# Shaping a minibinder against a Nitrospira phage-related protein

Target, a phage-related protein from Nitrospira: MKSITFHPKALAFIRDQSPLLKRELGEALRDLQKGISIGLPLSRPMPSVASGAHELRVRSTTTTVRVFYFVKLADTILVFHGFQKKTQKTPAHEIALGQRRLQEMVDGND

Starting binder, 83 residues: MKISFYEEARRRLSGFIDDDLATFVFLELDDEEADRFIDAFEKLKNEESFEKLKRELQEALENKDYDKLYEILEEIIKSFENQ

Predicted starting complex, target first:
């Protein structure tokens, strides 16, 4: 079973979400920890952020959120950015934040 | 959960519960619930009876039986909170 490491700002974002969104995010992340593959429509690759990066795409009745994650080798999942989706296309600043936050976790700088 | 609490809780739980149960605690319990569970868990981790409760929690989580999961969590917290 894989471990998860959260970027501090990603964890704070997720914990602020509704119980239903946290439940769906938690179930998806636990599936990843068990090595279960997650594909469309729930997860998609995000090569614009990094090779091997993915996003979870989760909604409630009123809110849609995206959570960026990276499976580091066989044993660790990095969850490094989350945001509320307001447009169909991911804004460039969210991609840039994702890139920065992933690099911070890889370098050990939170 | 505050970031410093998450880091400390992860250290305290390491090796004693499965990582998926830890993920549930960190995401779905509010700060008070998580803190109370971690404190109760620390009191129980070396007891033989805890292995049964741990298996029951892990089984409920795997089956996505959240009503049962919260029932066991409440029982653990209630049973040991005042000891």
């Amino acid at each position: 079973m894989k471990s998860i490491t959260f970027h501090p700002k990603a964890l704070a974002f997720i914990r602020d979400q509704s119980p239903l969104l946290k439940r769906e995010l938690g179930e998806a992340l636990r599936d990843l920890q068990k090595g279960i593959s997650i594909g469309l429509p729930l997860s998609r690759p995000m090569p614009s952020v990094a090779s091997g990066a993915h996003e979870l795409r989760v909604r409630s009745t009123t809110t849609t959120v995206r959570v960026f994650y990276f499976v580091k080798l066989a044993d660790t999942i990095l969850v490094f950015h989350g945001f509320q989706k307001k447009t169909q296309k991911t804004p460039a600043h969210e991609i840039a934040l994702g890139q920065r936050r992933l690099q911070e976790m890889v370098d050990g700088n939170d | 959960m505050k970031i410093s609490f998450y880091e400390e809780a992860r250290r305290r739980l390491s090796g004693f519960i499965d990582d998926d149960l830890a993920t549930f605690v960190f995401l779905e319990l509010d700060d008070e619930e998580a803190d109370r569970f971690i404190d109760a868990f620390e009191k129980l981790k070396n007891e033989e009876s805890f292995e049964k409760l741990k298996r029951e929690l892990q089984e409920a989580l795997e089956n996505k039986d959240y009503d049962k999961l919260y029932e066991i969590l409440e029982e653990i917290i209630k049973s040991f909170e005042n000891q």

The site spans the target's N-terminal strand (S3 to F6) and neighboring helices, which offer nonpolar P8, L11, I14 and L29 alongside charged R15, K22, R23, E27 and R30. All structures and binding outcomes here come from computation, not measurement.

Each mutant is built from, and compared with, the incumbent: the best design so far. Residues below belong to the binder unless marked as the target's.

## The charged helix and the strand

Q: Y66 hydrogen-bonds to target E27 and R30 and rests against target R23, while K64 forms a salt bridge with target E27. The F26 backbone hydrogen-bonds to target R15, and E62 grazes target K34. What follows from F26->Y, E62->Q, K64->G and Y66->M?

A: Predicted affinity decreases sharply, and no reliable bound arrangement emerges. Glycine cannot form the salt bridge and methionine lacks tyrosine's hydroxyl, so lost pairing around target E27 is a plausible cause.

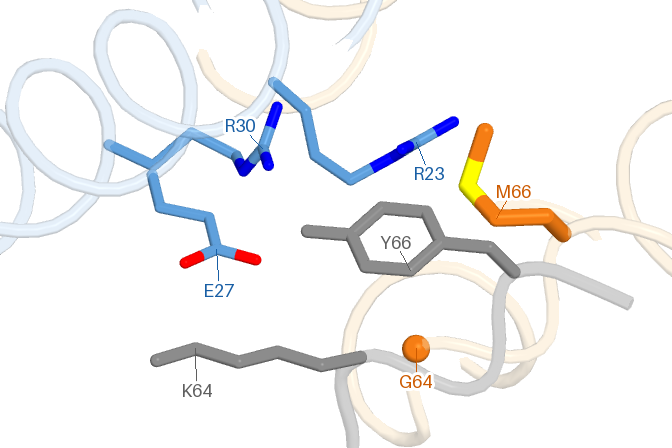
Y66->M and K64->G near target R23, E27 and R30, with old side chains gray, new ones orange and target residues blue. Only one of the repeated predictions is pictured each time, with dashes for its possible hydrogen bonds; the text follows the consensus of the predictions, so the two can differ.

Q: D18 brushes target M1, and L61 lies against target R30. How does a mutant with D18->A and L61->I fare?

A: There is a large decrease in predicted affinity, and the binder's placement becomes uncertain. Isoleucine branches closer to the backbone and may fit the arginine poorly, although losing the loop aspartate could also matter.

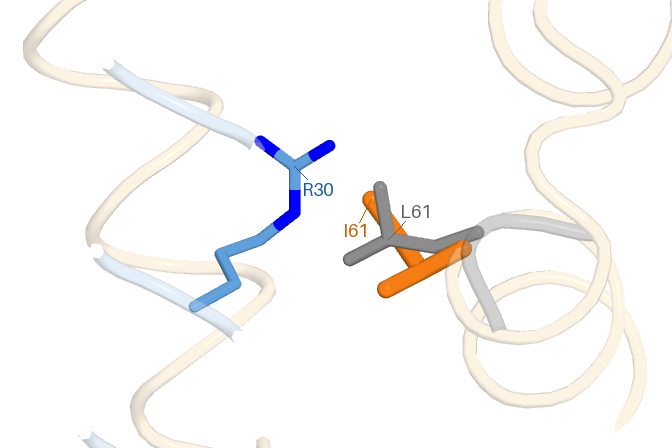
L61->I beside target R30.

Q: Y6 touches target F6 and L11. Y6 and R10 both hydrogen-bond to the backbone of target I4, and R10 also bonds to target T5. V25 skims target R15, and K64 pairs with target E27. What do Y6->R, R10->L, V25->A and K64->M do?

A: Predicted affinity decreases steeply, leaving no trustworthy picture of the new contacts. The edits put a charge beside nonpolar residues, remove a hydrogen-bonding side chain at the strand and neutralize the lysine; any of these could contribute.

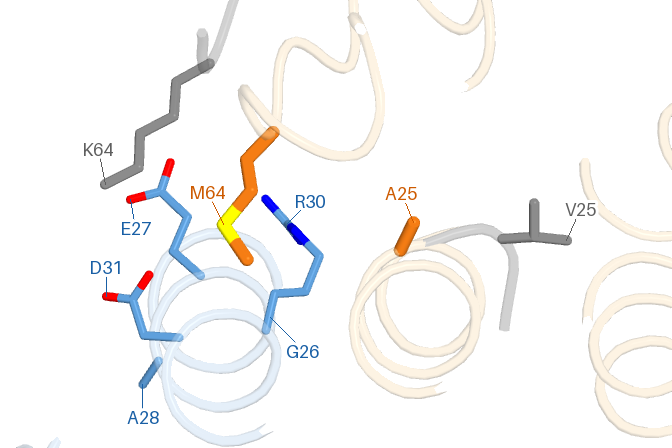
K64->M and V25->A, laid onto the incumbent's pose, with target G26, E27, A28, R30 and D31.

Q: E62 only just reaches target K34. What happens with E62->Y alone?

A: Predicted affinity decreases, even though the tyrosine now lies against target K34. Glutamate may offer a longer-range attraction to that lysine which the added packing does not repay.

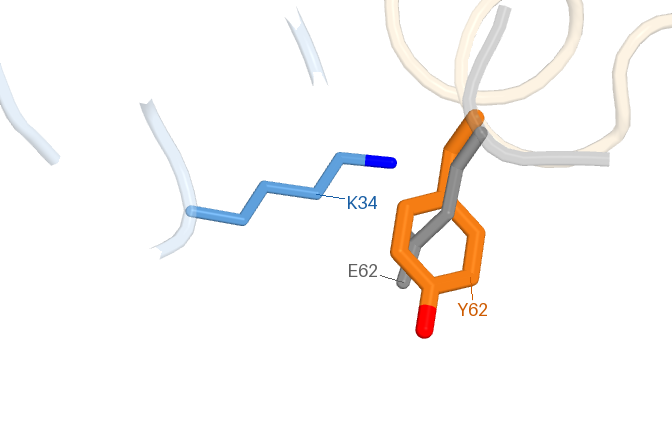
E62->Y beside target K34.

Q: E7 has no lasting target contact, R10 bonds to the target strand, L61 leans on target R30, and Y66 bonds to target E27 and R30. What comes of E7->Q, R10->K, L61->Q and Y66->S?

A: The mutant shows a large decrease in predicted affinity and cannot be placed with confidence. Serine is probably too short to stand in for tyrosine, and glutamine makes a nonpolar contact position polar, but neither effect is isolated.

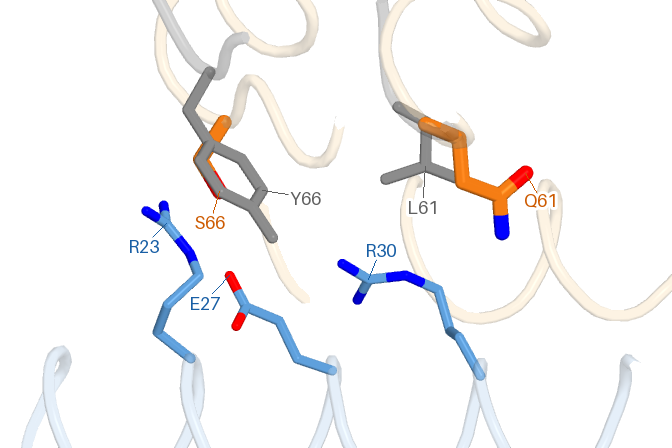
Y66->S and L61->Q, laid onto the incumbent's pose, with target R23, E27 and R30.

## The nonpolar patch and the interface margins

Q: D20 sits against target M1 and R30, and L27 against target F6 and I14. What is the effect of D20->E with L27->E?

A: Predicted affinity decreases greatly, with no dependable model of the complex. Burying a carboxylate among nonpolar side chains is costly, making position 27 the likelier culprit.

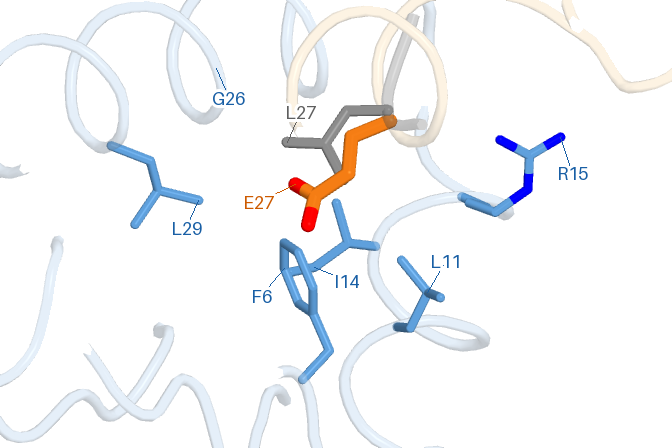
L27->E, laid onto the incumbent's pose, among target F6, L11, I14 and L29.

Q: G15, in the binder's first helix, makes no sustained contact with the target. Does G15->E matter?

A: It does: predicted affinity decreases. The glutamate also stays clear of the target. Elsewhere, E7 gains contact with target T5, while M1 loses target R15, I3 loses target P8 and D19 loses target S3. This suggests an indirect shift in how the binder sits.

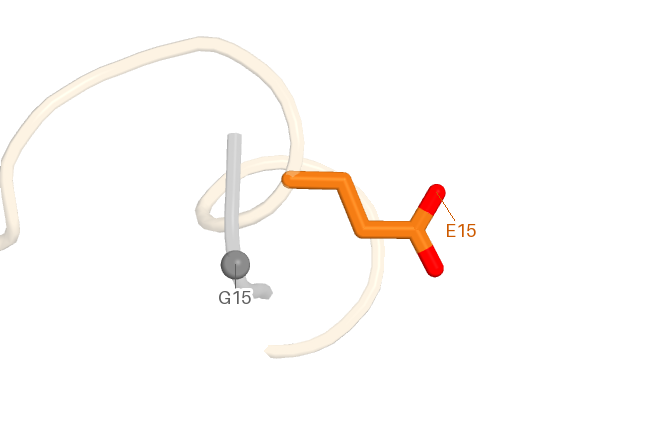
G15->E, with no target residue close enough to draw.

Q: D19 touches target M1 and S3, and its backbone hydrogen-bonds to target Q33. Y66 bonds to target E27 and R30. How do D19->L and Y66->W perform?

A: A sharp decrease in predicted affinity follows. Leucine still touches target M1 and S3, and tryptophan still meets target R23, but the hydrogen bonds at both positions disappear, as does M1's contact with target R15. Packing alone seems a poor substitute for those polar interactions.

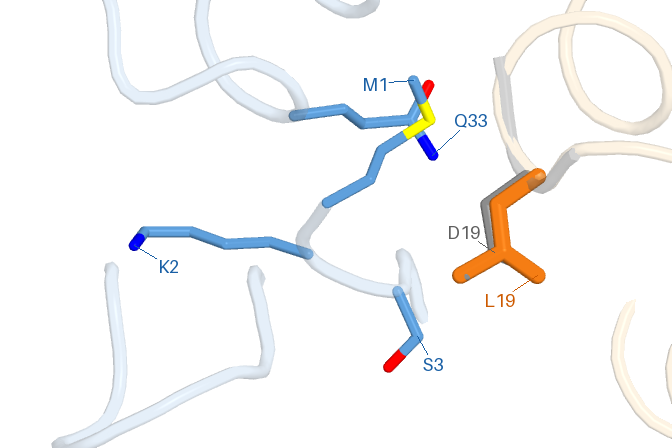
D19->L near target M1, K2, S3 and Q33.

Q: F26 bonds through its backbone to target R15, and Y66 bonds to target E27 and R30. What about F26->S with Y66->F?

A: Predicted affinity decreases by a wide margin, and the bound geometry is unresolved. Phenylalanine is tyrosine without the hydroxyl, which points to that group's importance, though losing the ring at position 26 is another possible cause.

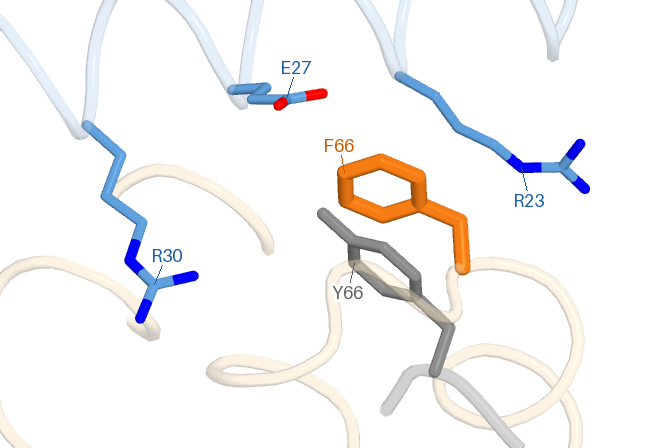
Y66->F near target R23, E27 and R30.

## Around target R15 and the helical face

Q: D30 sits in a loop, in glancing contact with target R15. What does D30->N do?

A: Predicted affinity increases, and this mutant becomes the incumbent. Asparagine touches target R15 just as lightly, so the contacts do not explain the gain. One possibility is reduced repulsion within the binder's acidic stretch around E28 and D31.

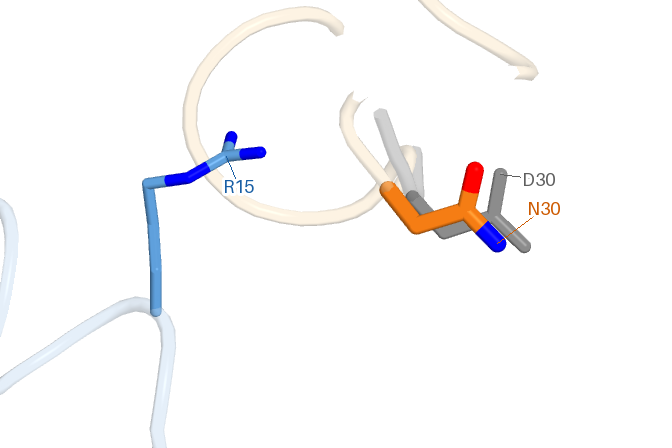
D30->N beside target R15.

Q: K64 pairs with target E27, while Y66 rests on target R23 and E27 and bonds to target E27 and R30. Where do K64->H and Y66->I lead?

A: They bring a steep decrease in predicted affinity, with no credible docked arrangement. Histidine is shorter than lysine and mostly neutral, and isoleucine's side chain cannot hydrogen-bond, so target E27 probably loses its partners.

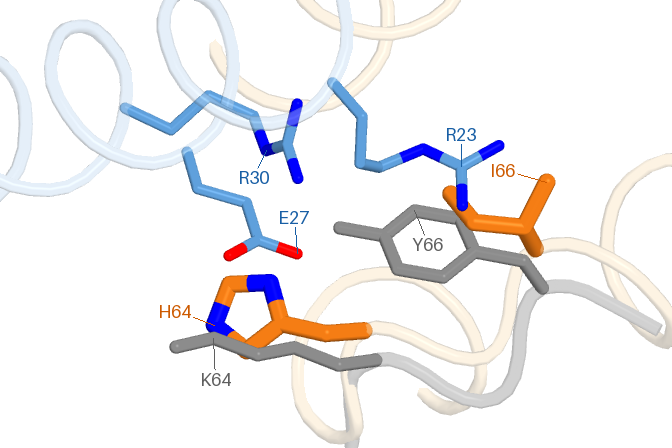
Y66->I and K64->H, laid onto the incumbent's pose, with target R23, E27 and R30.

Q: I3 contacts target P8, and L27 contacts target F6 and I14. What results from I3->L with L27->I?

A: The pair increases predicted affinity, and both edits join the incumbent. L3 only brushes target P8, whereas I27 keeps target F6 and I14 and adds target K22 and L29. A better fit in the nonpolar patch is a reasonable inference, although neither edit is tested alone.

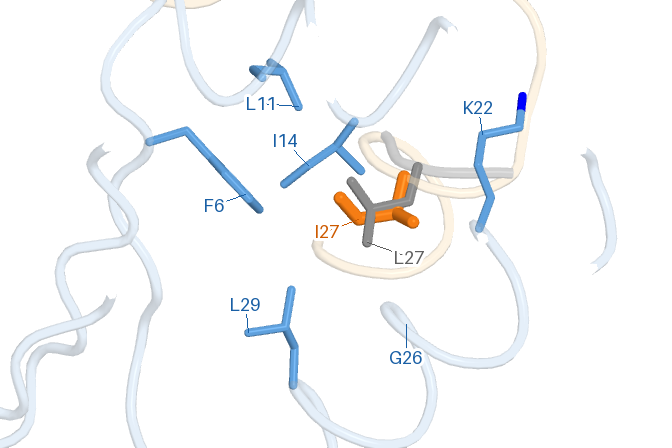
L27->I among target F6, L11, I14, K22 and L29.

Q: D31 forms a salt bridge with target R15. How does D31->N compare?

A: Predicted affinity decreases. Asparagine hydrogen-bonds to target R15, but the salt bridge is gone. Because the side chains are similar in size, charge is the likely difference: the same substitution that helps at position 30 here removes a direct ion pair.

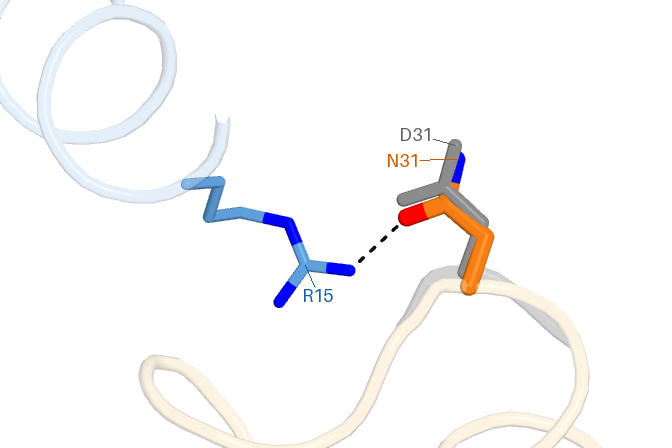
D31->N beside target R15.

## The binder's periphery and the target's N-terminus

Q: Neither K2 nor E59 touches the target consistently. What do K2->S and E59->R change?

A: Predicted affinity is essentially unchanged, and the incumbent stays. M1 picks up a contact with target R15, but neither new side chain engages the target, which probably explains the lack of effect.

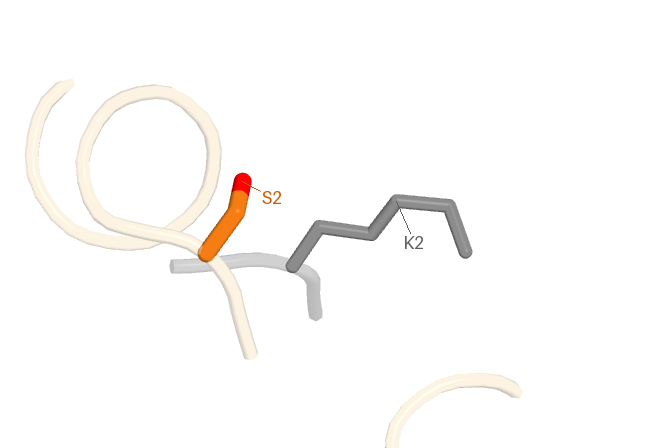
K2->S, with no target residue near enough to show.

Q: Y6 now bonds to the backbone of target F6 and lies against target F6 and L11, while R10 grazes target I4 and T5. L61 meets target R30, and K64 pairs with target E27. What happens with Y6->R, R10->E, L61->K and K64->L?

A: Predicted affinity decreases heavily, and the new contacts cannot be read reliably. Possible causes include lost aromatic packing, a lysine repelled by target R30 and the missing salt bridge.

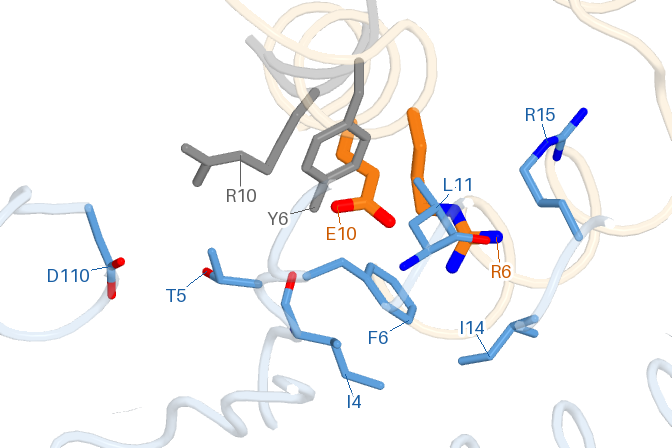
Y6->R and R10->E, laid onto the incumbent's pose, near target I4, T5, F6 and L11.

Q: D19 lies along target M1, K2 and S3, with its backbone bonded to target Q33. The binder's K2, A34 and D35 have no persistent target contacts. What is the result of K2->S, D19->N, A34->L and D35->K?

A: Predicted affinity increases, and all four edits are kept. N19 retains the earlier contacts and adds hydrogen bonds to the backbone of target M1 and K2. S2 grazes target P8, L34 grazes target R15, and K35 has no steady partner.

Elsewhere, L3 gains target M105, F26 gains target F6, and Y6 trades target F6 for target P8, while E28 loses its packing against target K22 and R23. Unlike aspartate, asparagine has a side chain that can donate hydrogen bonds, which may suit the exposed backbone, but the credit belongs to the whole set.

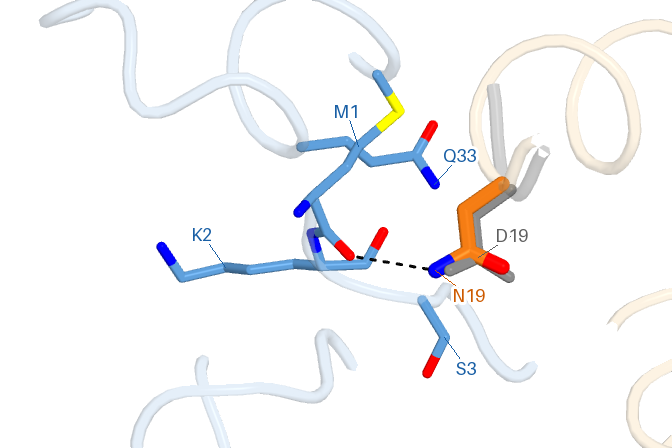
D19->N near target M1, K2, S3 and Q33.

## The whole interface

The best design carries K2->S, I3->L, D19->N, L27->I, D30->N, A34->L and D35->K. Its predicted affinity is far above the starting binder's, and its interface is modeled with confidence.

Final sequence: MSLSFYEEARRRLSGFIDNDLATFVFIELNDEELKRFIDAFEKLKNEESFEKLKRELQEALENKDYDKLYEILEEIIKSFENQ

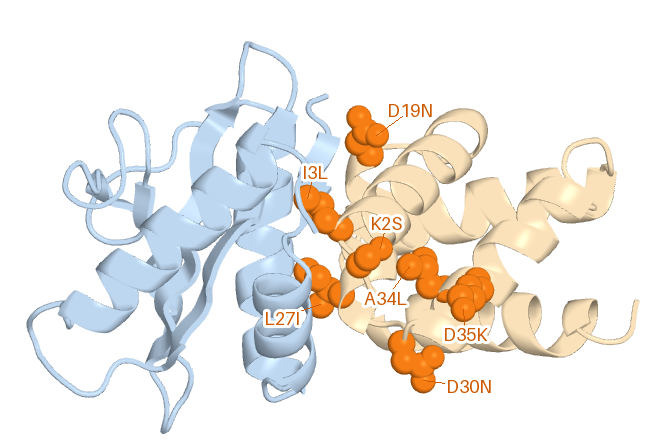
The final complex, with the target pale blue, the binder pale orange and side chains that differ from the start as orange spheres.

At the target's charged helix, the predictions favor K64 opposite target E27, a tyrosine at 66 bonding to target E27 and R30, and L61 against target R30. Every mutant altering these positions loses much predicted affinity, though each carries several edits.

At the nonpolar patch, they favor a branched hydrophobic residue at 27, with isoleucine in the best design, supported by aromatic Y6 and F26. Target R15 appears to want a negative charge at 31, plus backbone hydrogen bonds with F26 and L29, while position 30 does better as neutral asparagine. Along the target's N-terminus and strand, the favored design offers hydrogen-bonding side chains, N19 and R10.

The predictions argue against placing charge in the nonpolar patch or trading polar partners for bulk alone. They also disfavor tyrosine at 62 and glutamate at 15, even though those positions start with little or no target contact.